# Residue replacements in a minibinder against an M10 metallopeptidase

The target is a peptidase M10 metallopeptidase domain-containing protein from Myxococcaceae, possibly a single domain of it.

Target sequence: MRTLWNRTAAIAMVAALGGLTSPDAQACTRDDCGSGGLNACYNLTGWKWCGITYSGSQHWTSVNVYNHSSISQVPQSWTNLNSPPAAPGNTLYLNTDGSNHSNHDIDYWDANTSDTWWGYTTYPGGIGANNCINRGGAMIQFNLARVTADATWRLWLAEHETGHAVGLGHVCGCSQGRVMNPCTECSNPATLSGCDAQGLTALYP

Starting binder sequence: MVDIFDQKKAKKVVKEFSKIVAESKTKEELRAGLEKLAKDYPKDYVYAVMMMSSIPGMTEEVFEIAYEVLN

Computed backbone of the complex, before any changes:
Amino acid sequence: MRTLWNRTAAIAMVAALGGLTSPDAQACTRDDCGSGGLNACYNLTGWKWCGITYSGSQHWTSVNVYNHSSISQVPQSWTNLNSPPAAPGNTLYLNTDGSNHSNHDIDYWDANTSDTWWGYTTYPGGIGANNCINRGGAMIQFNLARVTADATWRLWLAEHETGHAVGLGHVCGCSQGRVMNPCTECSNPATLSGCDAQGLTALYP
Amino acid sequence: MVDIFDQKKAKKVVKEFSKIVAESKTKEELRAGLEKLAKDYPKDYVYAVMMMSSIPGMTEEVFEIAYEVLN
């Protein structure tokens, strides 16, 4: 029996029909744009930032980012997600002017523990109505005891966790070079792929 | 609706999940460990941890098994 997680095609249209609502639970969610988990082009967590700003014929979802981490590649990760190379039509805006605003939607922190994880993302502010991430409510942790010193790998990790914080889930499979690929048998590219960009467009059309 | 705002619980689940992945020697041990974790915590919570944490040892086989157990 196939699960709803393997459904394909047209699902971005259903999510877009909801306007400011989250994607349909069966629509563009955990594996909806490809065959089962490992081969999906992208996966969605089911949660996203809501609250669209309109200006003339343009719109965007603004998300305030603020870095407390010593991982120096975090600002470049914002630049890279704001301008994904294969699908520039998404409307996510990571707002980097943190010096002048009191609300940080995504906060980046360091840990230093003997645990085995490299990084993770959570939503300590909770998930509200329509699967919207509550403002001020996302946190990324990097485990400095585990991360390597390699700048490209650190950029990948920052992009990967930022992808989680905006609603992208894991995919696995080496063939497509996705930033959202956590799998250790693949290279960890620091360049967003077309699949990463398609995921952002599905969340922020 | 998964409620993942409890940082103490999230930290604990990330630690336990990553330990299960690191210590399991067979796919049967991995599956059993994840099934137990999903009884100790809401399944959607453990799924969110799987989909939003970066850990060593997450091979395609490990990810597939975790996805099957937690989906």

All structures and outcomes described here are computed, and none has been tested in the laboratory.

1. With the starting binder as the baseline, S18N is predicted to be strongly deleterious. Binder S18, in helix 1, hydrogen bonds to target T116, whereas the N18 candidate cannot be placed reliably on the target. Asparagine is also polar, but its longer amide may fit poorly where a small hydroxyl serves.

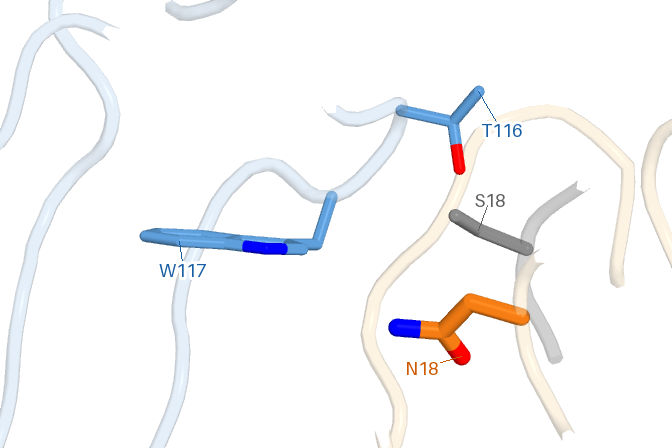
S18N beside target T116 and W117, with the old side chain in gray, the new one in orange and target residues in blue. Throughout, dashed lines are the polar contacts of just the one model drawn; a bond that most other predictions lack is treated as absent in the text.

2. The S18N/M52S candidate ranks worse than the baseline. Binder M52, in helix 3, lies against target T45, W47, Y123 and H164 and pairs its backbone with T121; serine keeps only the H164 contact. N18 finds no lasting partner, and the binder shifts, losing helix 1 contacts with target D115 and W117 while its D44 gains a salt bridge to target R30. The penalty is milder than for S18N alone, so M52S may permit a placement that partly accommodates the asparagine.

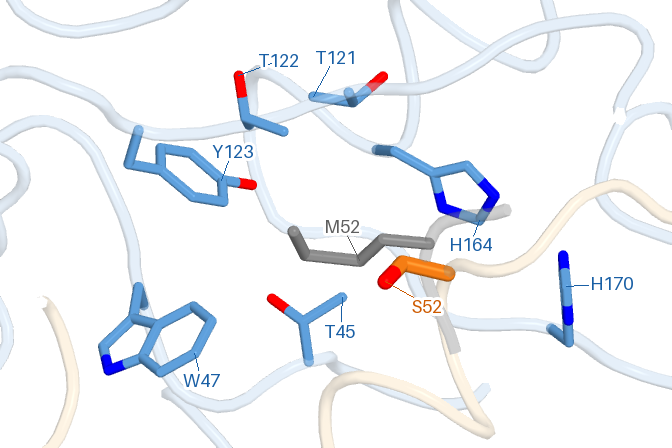
M52S with target T45, W47, T121, Y123 and H164.

3. V2A is predicted to be deleterious. Neither valine nor alanine makes a persistent contact with the target from this position in the binder's N-terminal loop. The binder moves and its D44 meets target L4, but the contacts do not explain the decline.

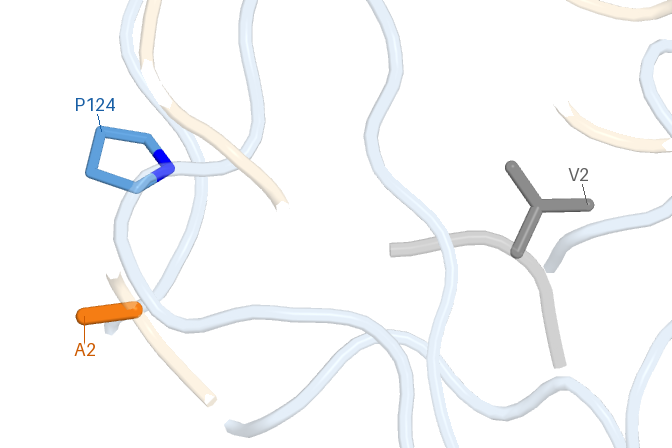
V2A near target P124, with the old binder superimposed on the new pose.

4. M52Y/N71H ranks far worse. No dependable complex is predicted once tyrosine replaces binder M52 and histidine replaces the terminal N71, which only grazes target W5. A rigid ring may be too bulky for the space among target W47, Y123 and H164 that flexible methionine occupies, although the two replacements cannot be separated.

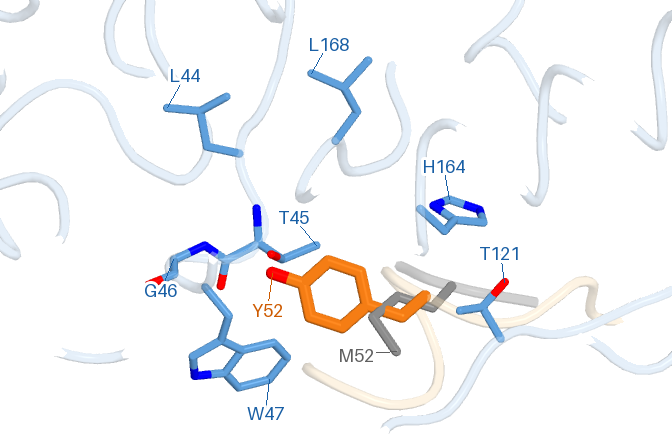
M52Y near target T45, W47, T121 and H164, with the candidate superimposed on the earlier pose.

5. F5G is predicted to be beneficial and becomes the baseline. Binder F5, in the N-terminal loop, rests on target Y123 and G126, while glycine only brushes Y123 and P124. Elsewhere, binder Y67 gains contacts with target C33 and G34, including a hydrogen bond to the C33 backbone. Removing the ring, or freeing the backbone, may let the rest of the binder settle more favorably.

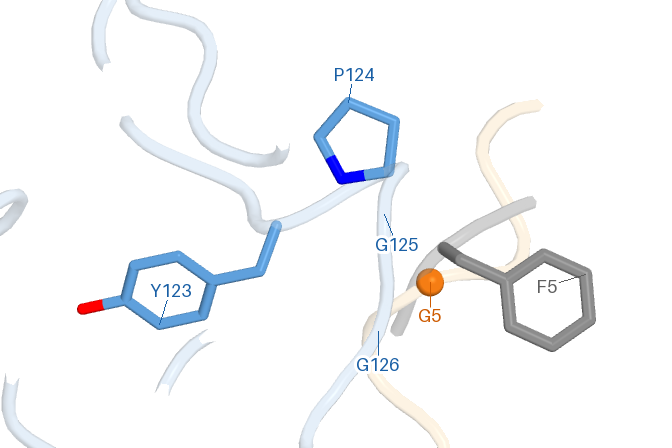
F5G beside target Y123, P124, G125 and G126.

6. The Y47D candidate ranks far worse. Binder Y47, in helix 3, lies against target R30 and hydrogen bonds to its backbone; with aspartate, the binder's placement becomes uncertain. A negative charge might seem a good match for arginine, but the result suggests that the reach and broad surface of tyrosine matter more.

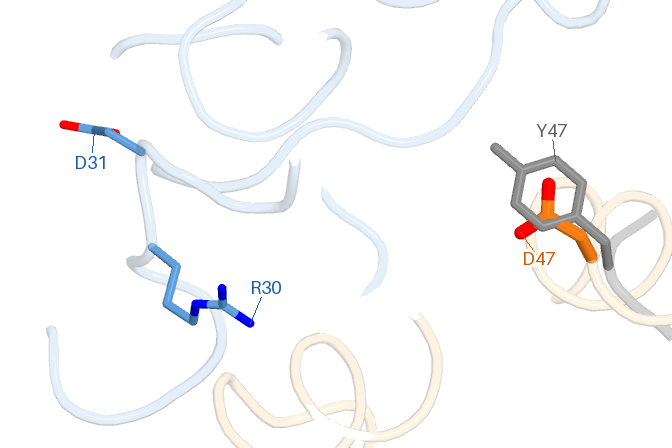
Y47D with target R30 and D31.

7. T26I/Y67R is predicted to be strongly deleterious. Binder T26 is a loop residue with no regular target partner, whereas Y67, in helix 4, hydrogen bonds to the backbone of target D31, D32 and C33 and also touches G34. The candidate yields no reliable complex. Arginine may suit this spot less well than an aromatic ring, but T26I could also disturb the binder's fold.

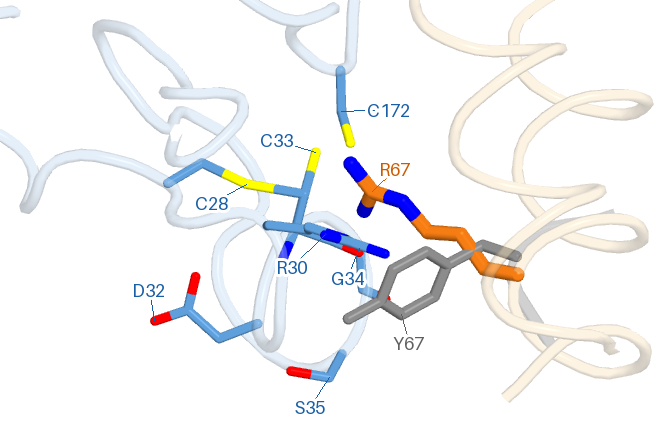
Y67R near target D32, C33 and G34, with the candidate superimposed on the earlier pose.

8. M50N ranks far worse, leaving the binder without a well-defined position. Binder M50, in helix 3, hydrogen bonds to target H170 through its backbone, which asparagine could also do, so the contacts offer no direct explanation. The nonpolar, helix-favoring methionine may help hold that backbone in shape.

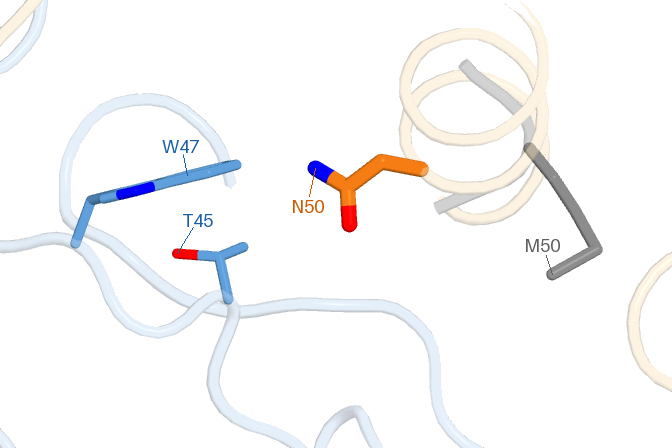
M50N near target T45 and W47, with the candidate superimposed on the earlier pose.

9. The predicted effect of I4Y is neutral, and the baseline is kept. Binder I4, in the N-terminal loop, touches target W47, Y123 and I127, while tyrosine lies against T122 and Y123. Binder S18 also loses contact with target W117, as does binder Y67 with target C33. This edge of the interface seems to accept either hydrophobic shape.

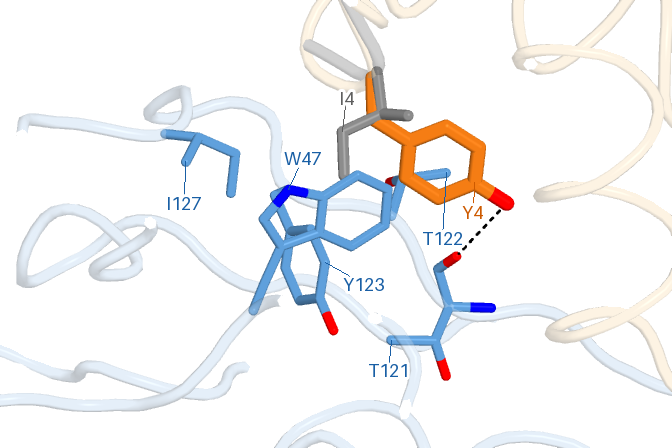
I4Y among target W47, T122, Y123 and I127.

10. M51R is predicted to be highly deleterious. Binder M51, in helix 3, fits against target G169 and H170 and hydrogen bonds through its backbone to H164. Arginine gives no trustworthy arrangement of the two proteins, plausibly because it brings a bulky positive group into a close-fitting site with no acidic partner among these residues.

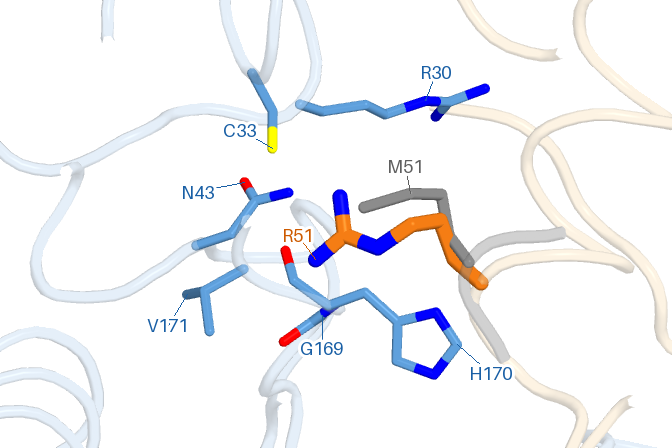
M51R near target N43, G169 and H170, with the candidate superimposed on the earlier pose.

11. Q7W/S53N ranks far worse. In binder helix 1, Q7 hydrogen bonds to target T122 and touches P124; tryptophan trades these for packing against W47, T122 and Y123. In the loop after helix 3, N53 keeps the serine's contact with target Y120 but loses its backbone hydrogen bond to H170. The binder is displaced, breaking the salt bridge from its K15 to target D115 and the contact of its V14 with target W117. The new packing apparently does not repay these losses, though neither replacement can be blamed individually.

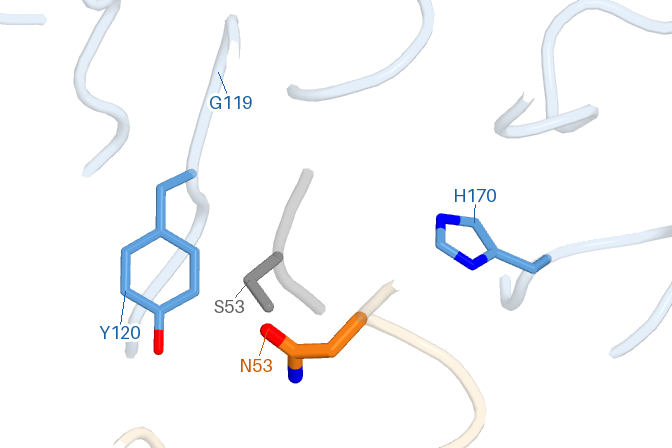
S53N with target G119, Y120 and H170.

12. Y67F is predicted to be neutral and is not carried forward. Without the hydroxyl, this binder residue loses its hydrogen bonds to the backbone of target D31, D32 and C33 and no longer stays in contact with the target. Binder Y47 also leaves target R30, while binder S18 gains packing against target T116. The Y67 hydrogen bonds therefore appear dispensable, and their loss alone is unlikely to explain candidate 7.

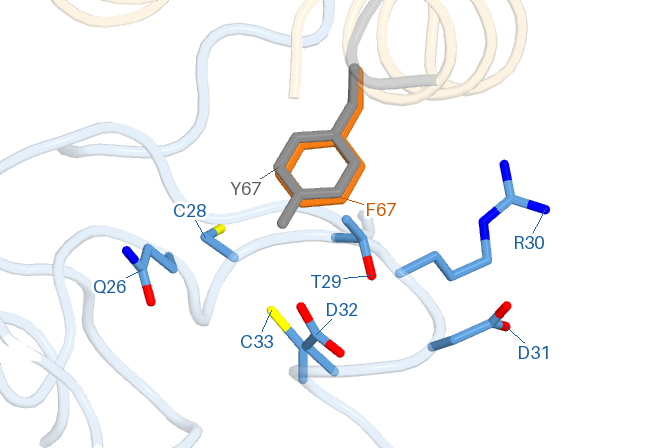
Y67F near target R30, D31, D32 and C33.

13. The M50N/F63W candidate ranks far worse, with no credible placement on the target. In the baseline, binder F63 in helix 4 sits against target C33, H170 and C172, and the M50 backbone bonds to H170. Because M50N alone has a similar outcome, this shows only that the larger ring does not rescue it.

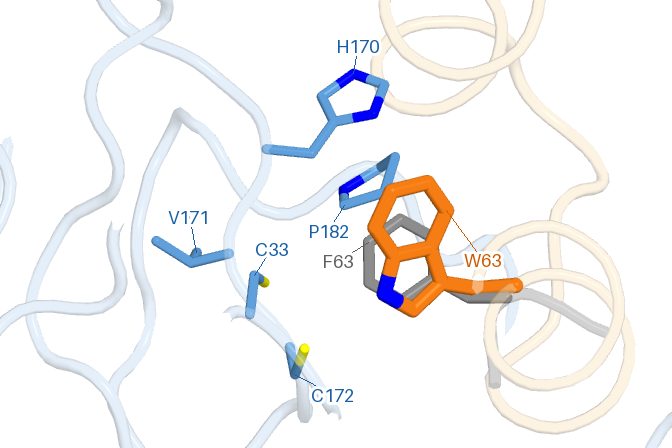
F63W near target C33, H170 and C172, with the candidate superimposed on the earlier pose.

14. V2A/M52T ranks better, and both replacements enter the baseline. Binder position 2 still has no consistent partner. At position 52, threonine gives up methionine's packing against target W47 and Y123, but keeps the H164 contact and the backbone pairing with T121, and adds a side-chain hydrogen bond to the T121 backbone. Some contacts elsewhere lapse, including that of binder S53 with target Y120. Serine forms no such bond in candidate 2, so threonine's branched shape may help orient its hydroxyl. V2A alone was deleterious on an earlier baseline, which points toward M52T as the source of the gain without establishing it.

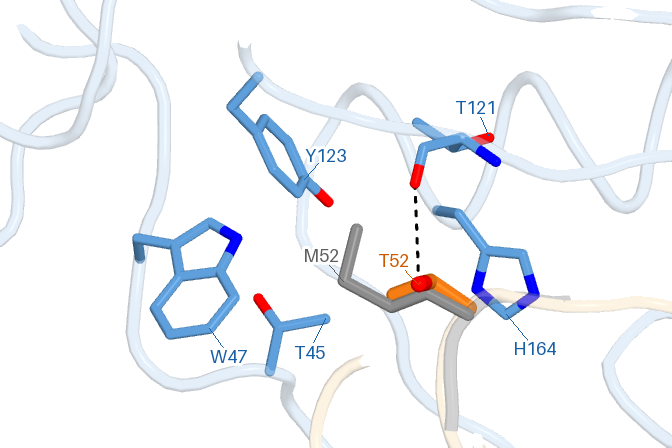
M52T with target W47, T121, Y123 and H164.

15. K11R/T59I is predicted to be deleterious. In binder helix 1, K11 only skims target Y120, and arginine adds a similarly faint contact with Q141. At binder loop position 59, threonine and isoleucine both touch target E185. A nonpolar group may be less welcome beside that acid, but the contacts change too little to account for the result.

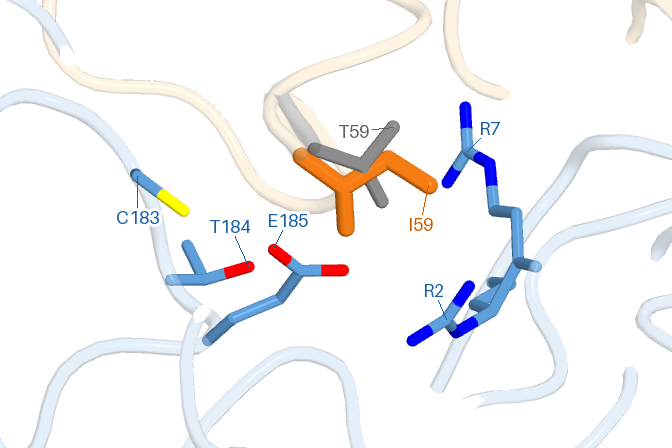
T59I near target T184 and E185, with the old binder superimposed on the new pose.

16. S54T/I55M is predicted to be beneficial and becomes the baseline. Binder S54, in the loop after helix 3, pairs its backbone with target W118 and G119, touches W118 and hydrogen bonds to H160 and E161. Threonine preserves all of this and gains packing against W156, L157 and H160, suggesting that its methyl group fills spare room. Binder M55 lies against target W117, as isoleucine did; binder S53 regains target Y120, and binder I4 loses target Y123. The new contacts center on T54, but the gain belongs to the pair.

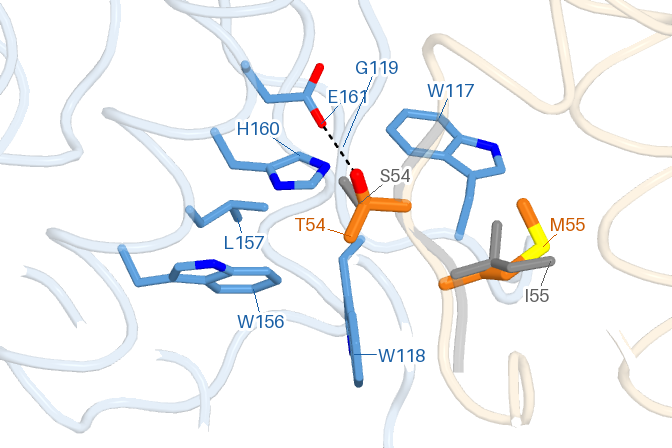
S54T/I55M with target W117, W118, G119, W156, L157, H160 and E161.

The best design overall is candidate 16, which carries V2A/F5G/M52T/S54T/I55M. It ranks far better than the starting binder, and its interface is predicted with confidence.

Final binder sequence: MADIGDQKKAKKVVKEFSKIVAESKTKEELRAGLEKLAKDYPKDYVYAVMMTSTMPGMTEEVFEIAYEVLN

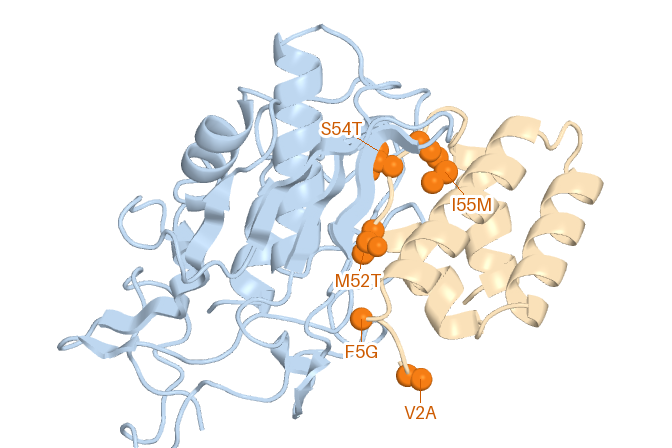
The final complex, with the target in pale blue, the binder in pale orange and side chains that differ from the start as orange spheres.

For this target, the predictions favor an interface centered on binder residues 50 to 56, whose backbone hydrogen bonds to the target strand at W118, G119 and T121 and to H164 and H170. The preferred designs carry threonine at binder position 52, bonding to target T121, and at position 54, offering a hydroxyl to target H160 and E161 and nonpolar surface to W156 and L157. Methionine is favored over the polar or charged alternatives tried at binder positions 50 and 51, and a hydrophobic residue at 55 covers target W117.

Around this center, the favored binder keeps a small hydroxyl at position 18 for target T116 and tyrosine at 47 for target R30. It also retains Q7 against target T122, V14 against target W117 and Y120, K15 against target D115, and F63 against target H170 and C172, although none of these was varied alone. Glycine is preferred to phenylalanine at binder position 5, while positions 4 and 67 tolerate the aromatic alternatives tried. The predictions most clearly argue against S18N, Y47D, M50N and M51R, and more tentatively, since they appear only in pairs, against bulky rings at binder positions 7 and 52, asparagine at 53 and arginine at 67.